Designing a minibinder against the fatty acyl-CoA reductase wat

The target was fatty acyl-CoA reductase wat from Trichonephila, possibly just one domain of it: MSDEQKESIKVARGRVKASLTRLENGVDNLNLKNEILIRLQILQELIADFERLDAELRAEESEIVDFEKRYFDLKLKFKDKIDKVIDASCSINVGGQNISIALSKE

The starting design was an 87-residue minibinder: MDRLIREFRELLRVVEERDDLDFEEVRRRLRRLLPEVRREVSDEEVARNAERLLRRLDPGRSYSFQKKRIINHLTYFIKYLERERAS

The site was a mostly helical surface of the target, with acidic Glu51 and Glu68 toward one end, Lys75, Lys79 and Asp80 toward the other, and hydrophobic patches at Ile64 and Val65 and at Phe72 and Leu76. The binder laid its fourth helix along this surface, flanked by its third helix and nearby loops. All structures and outcomes here came from computer prediction, and real binding may differ. Each design carried one substitution and was compared with the parent, meaning the best design up to that point.

The first substitution, p.Ser42Arg, was predicted to be harmless. Ser42 sat in a binder loop with no lasting contact with the target, and the longer, positively charged arginine found none either. The starting design remained the parent.

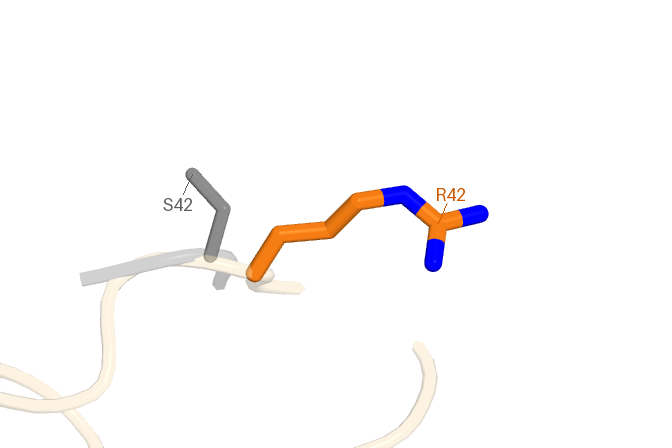
The p.Ser42Arg substitution, with the old binder overlaid on the new pose, the old side chain gray and the new one orange; target residues, blue in these close-ups, are too distant to appear. In every panel, a dashed line is a polar contact in that particular model; the text follows the consensus of the predictions, so the two can differ.

In the binder's fourth helix, p.Arg69Tyr was predicted to be harmful. Arg69 had formed salt bridges with target Glu51 and Glu68 while resting against Ile64. Tyrosine gave these up and leaned on target Val65. Binder Arg52 picked up a salt bridge to Glu51, but that apparently could not replace a positive charge placed between the glutamates.

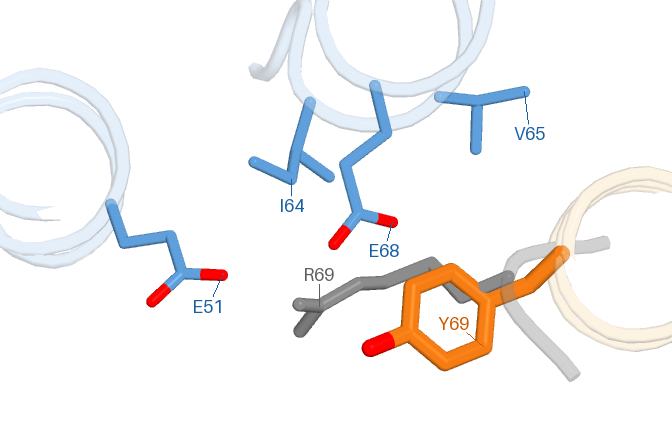
The p.Arg69Tyr substitution with target Glu51, Ile64, Val65 and Glu68.

At the same position, p.Arg69Pro was predicted to be very harmful. No reliable binding pose emerged, so the new contacts could not be described. Proline removes the charge and also lacks the backbone NH that a helix uses for hydrogen bonding, so it may have disturbed the helix as well.

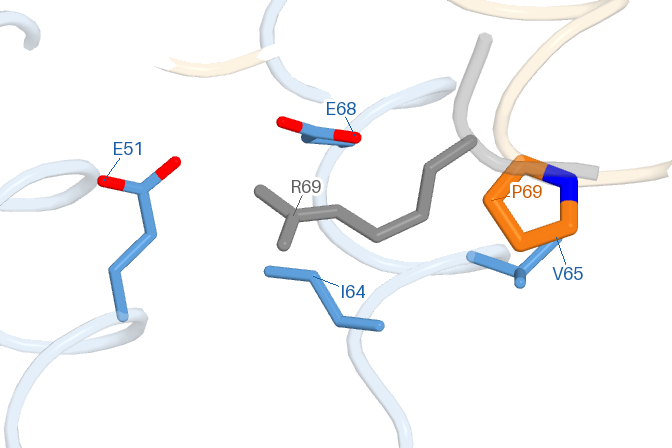
The p.Arg69Pro substitution with target Glu51, Ile64, Val65 and Glu68.

Further along that helix, p.Tyr76Ser was predicted to be strongly harmful. The tyrosine had nestled against target Phe72, Lys75 and Leu76. With serine, the binder adopted a different pose, in which residue 76 touched target Ser62 and Val65 and hydrogen-bonded to the Val65 backbone. A small polar side chain cannot cover a broad hydrophobic patch, which suggested that the ring had helped hold the binder in register.

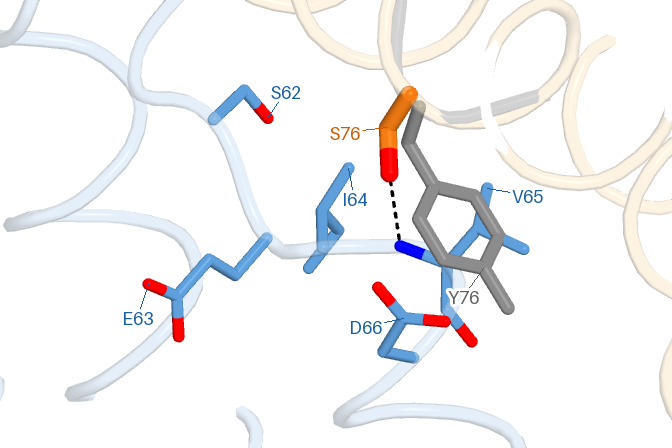
The p.Tyr76Ser substitution, with the old binder overlaid on the new pose, beside target Ser62, Glu63, Ile64, Val65 and Asp66.

Back in the binder loop, p.Ser42His was predicted to be harmless. Histidine, like serine and arginine, made no persistent contact, so this position seemed to lie outside the working interface. The parent was unchanged.

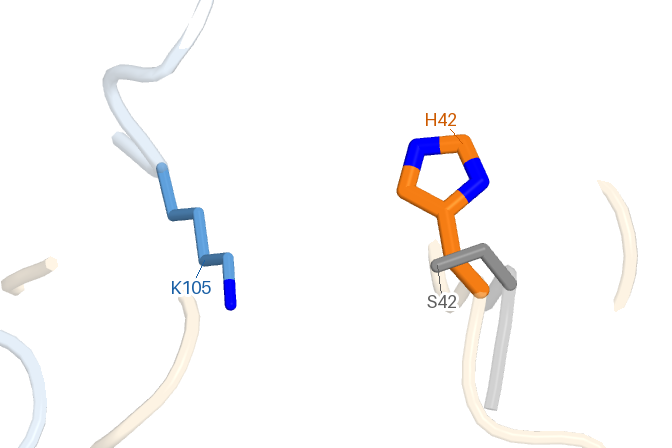
The p.Ser42His substitution with target Lys105.

The next design carried p.Asn72Tyr, which was predicted to be very harmful. Asn72, in the binder's fourth helix, had hydrogen-bonded to the backbone of target Val65. Tyrosine lost that bond and lay against target Lys69, while binder Tyr76 left target Lys75 and met Asp73. A short amide suits a close approach to another chain's backbone, and the bulky ring probably pushed the neighboring contacts out of place.

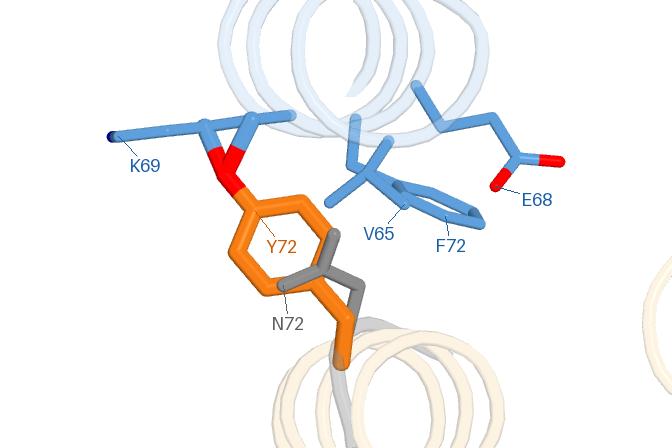
The p.Asn72Tyr substitution with target Val65, Glu68, Lys69 and Phe72.

Near the start of the same helix, p.Phe65His was predicted to be helpful. Phenylalanine had rested on target Ser62 and Ile64, whereas histidine touched Val65. A smaller, more polar ring may have suited this edge of the site, though the contacts did not clearly explain the gain: binder His73 lost its hydrogen bond to target Glu68, and binder Arg48 came near the like-charged target Lys75. This design became the parent.

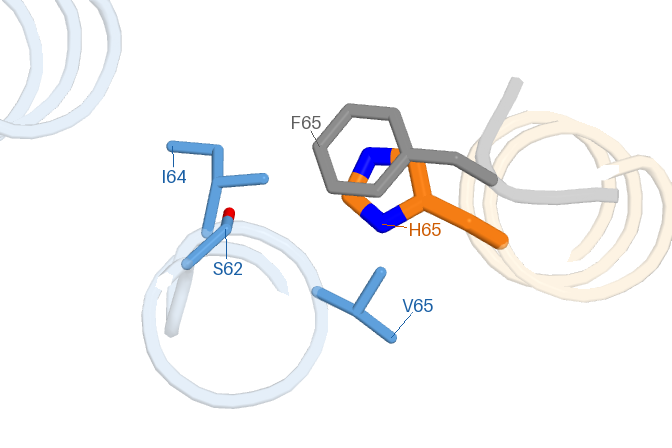
The p.Phe65His substitution with target Ser62, Ile64 and Val65.

On that background, p.Tyr76Met was predicted to be severely harmful. Methionine kept contact with target Phe72 and Leu76 but lost Lys75, and a restored hydrogen bond from binder His73 to target Glu68 did not compensate. Taken with the serine result, this suggested that the position needed the breadth and rigidity of a ring, beyond simple hydrophobicity.

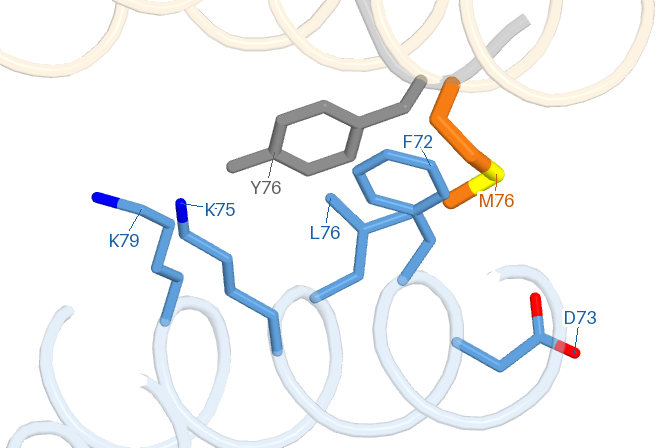
The p.Tyr76Met substitution with target Phe72, Asp73, Lys75, Leu76 and Lys79.

Repeated in the His65 parent, p.Arg69Tyr was predicted to be very harmful. Tyrosine retained the arginine's contact with target Ile64, but the salt bridges to Glu51 and Glu68 disappeared. A salt bridge gained between binder Asp43 and target Lys79 did not rescue the design. Nonpolar packing alone seemed insufficient at position 69.

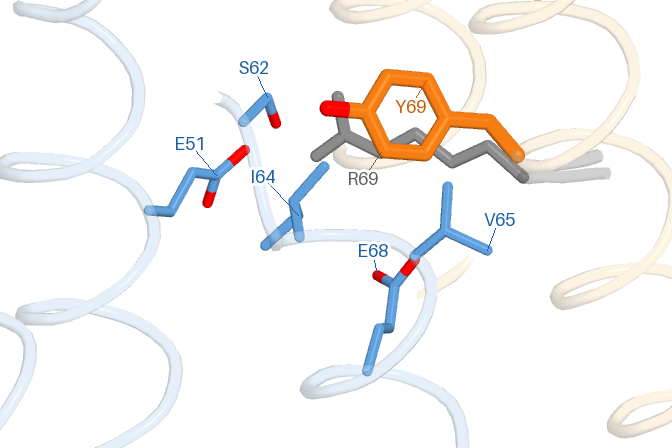
The p.Arg69Tyr substitution with target Glu51, Ser62, Ile64, Val65 and Glu68.

Another substitution there, p.Arg69His, was predicted to be highly harmful. Histidine hydrogen-bonded to target Glu68 but reached neither Glu51 nor Ile64. It is shorter than arginine and mostly uncharged at neutral pH. Every replacement at this position had lost a long, positively charged side chain, the likeliest common cause of their poor showing.

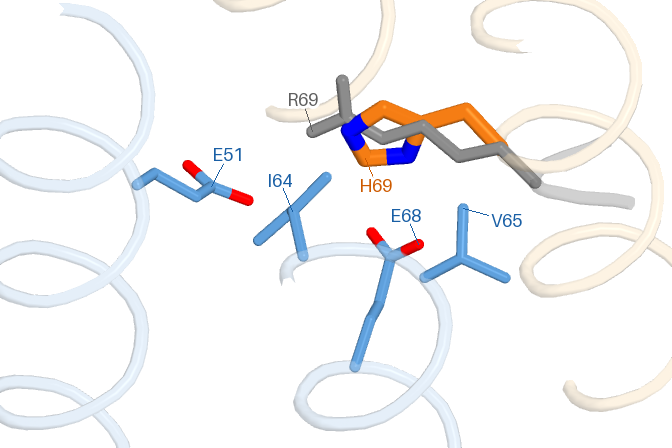
The p.Arg69His substitution with target Glu51, Ile64, Val65 and Glu68.

Toward the end of the binder's fourth helix, p.Arg83Tyr was predicted to be very harmful. The arginine had formed salt bridges with target Asp80 and Asp83, besides touching target Lys79 and hydrogen-bonding to its backbone. Tyrosine lay against Lys79 and Asp80 and hydrogen-bonded to Asp80, and binder Glu84 gained a salt bridge to that same lysine. Even so, a neutral hydroxyl appeared to be a poor substitute for a positive charge beside these aspartates.

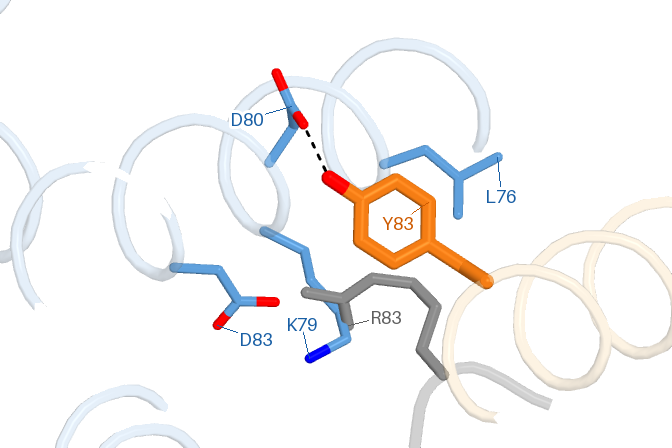
The p.Arg83Tyr substitution with target Leu76, Lys79, Asp80 and Asp83.

Earlier in the helix, p.Lys68Pro was predicted to be harmful. Both lysine and proline touched target Val65, so the local contact did not account for the result. Proline may have strained the helix next to binder Arg69. Consistent with a wider shift, binder Tyr76 exchanged its contact with target Lys75 for one with Lys69.

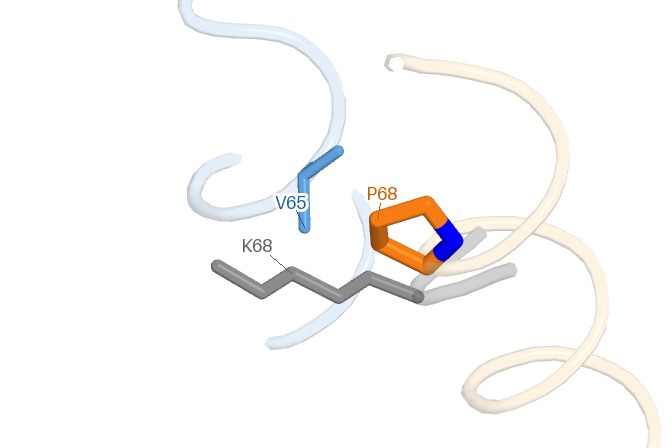
The p.Lys68Pro substitution with target Val65.

In the binder's third helix, p.Glu45Leu was predicted to be harmless. Glutamate had lain against target Lys75 and formed a salt bridge with it, while leucine only grazed that residue. The salt bridge may have been worth little, as is common for pairs exposed to water, or new packing by binder Arg52 and Arg83 may have offset its loss. The parent kept Glu45.

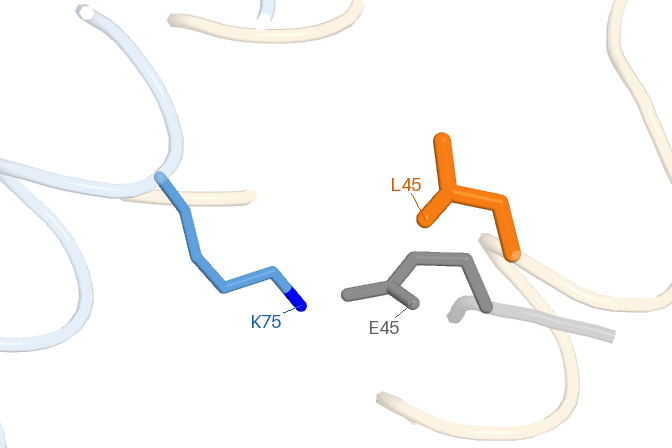
The p.Glu45Leu substitution with target Lys75.

Also in the third helix, p.Arg52Phe was predicted to be helpful. In the parent, Arg52 had formed a salt bridge with target Glu51, whereas phenylalanine merely brushed Glu51 and Glu68. Meanwhile, binder Asn72 and His73 both gained hydrogen bonds to target Glu68. The benefit may therefore have been indirect, with the fourth helix settling more favorably while binder Arg56 and Arg69 still paired with Glu51. That explanation was tentative, since the His73 bond had also returned in several poorer designs. This design, with His65 and Phe52, became the parent.

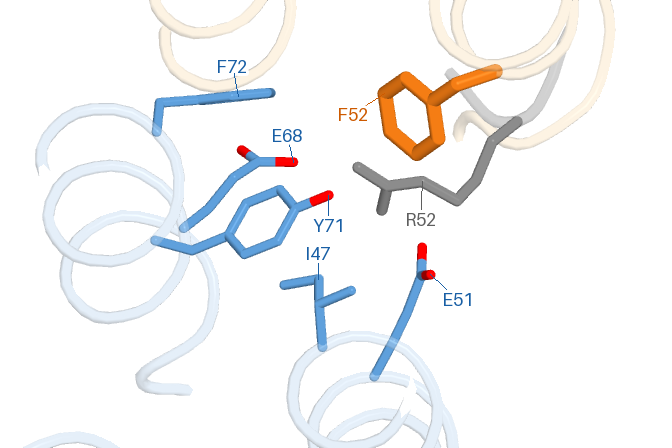
The p.Arg52Phe substitution with target Ile47, Glu51, Glu68, Tyr71 and Phe72.

In the binder's fourth helix, p.Lys79Tyr was predicted to be strongly harmful. Lysine and tyrosine both rested against target Leu76, leaving no clear local explanation. Binder Arg83 lost its own contact with Leu76, and binder Asn72 lost its hydrogen bond to target Glu68, so the rigid ring may have unsettled a helix that the slender lysine had suited.

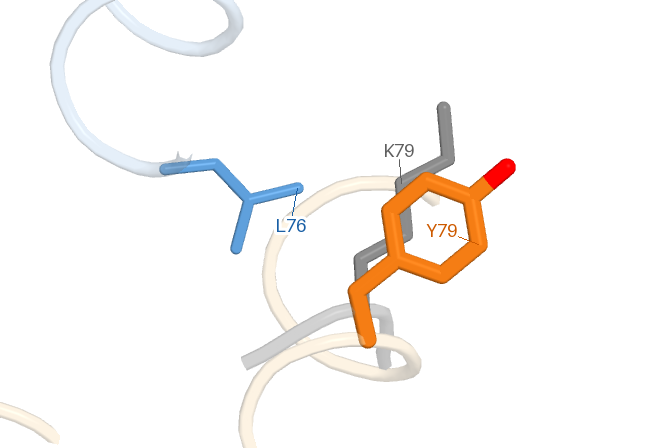
The p.Lys79Tyr substitution with target Leu76.

In the middle of that helix, p.His73Tyr was predicted to be harmless. Histidine had touched target Glu68 and Phe72 and hydrogen-bonded to Glu68. Tyrosine kept only the Phe72 contact, and binder Asn72 also lost its bond to Glu68. This suggested that ring packing against Phe72 could suffice here, and it cast further doubt on those hydrogen bonds as the source of the Phe52 gain. The parent retained His73.

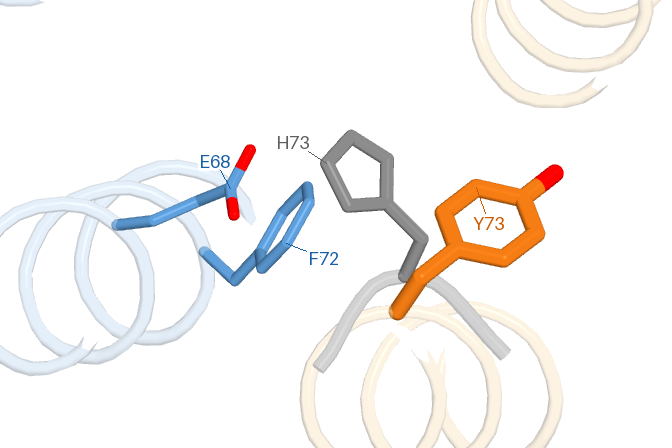
The p.His73Tyr substitution with target Glu68 and Phe72.

The best design overall combined p.Phe65His and p.Arg52Phe. It was predicted to be far better than the starting design, and its interface was modelled with confidence.

Its sequence was: MDRLIREFRELLRVVEERDDLDFEEVRRRLRRLLPEVRREVSDEEVARNAEFLLRRLDPGRSYSHQKKRIINHLTYFIKYLERERAS

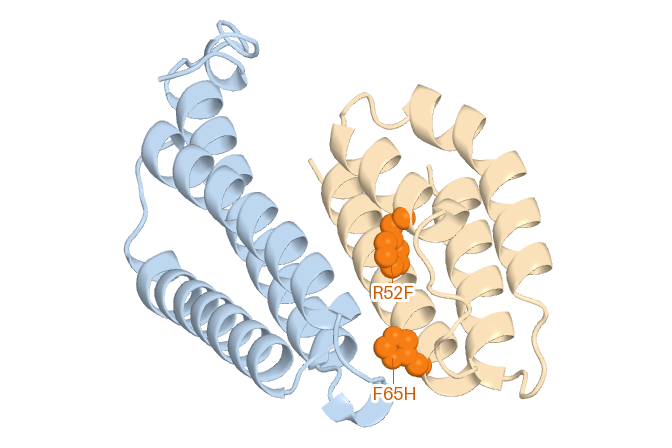
The whole final complex, with the target pale blue, the binder pale orange and the side chains that differ from the start shown as orange spheres.

For this target, the predictions favored an interface carried by the binder's fourth helix. They favored long, positively charged side chains at binder position 69, facing target Glu51 and Glu68, and at 83, facing target Asp80. Between these, they favored a broad aromatic ring at 76 over target Phe72, Lys75 and Leu76, a compact hydrogen-bonding residue at 72 beside the target's Val65 backbone, and lysine over tyrosine at 79. Either histidine or tyrosine served at binder position 73, and positions 42 and 45 tolerated the changes tried. The gains came from histidine at 65 and phenylalanine at 52, for reasons the contacts left uncertain. The predictions argued against proline in the fourth helix, bulky rings at 72 or 79, giving up the ring at 76, and trading the arginine at 69 or 83 for a neutral side chain.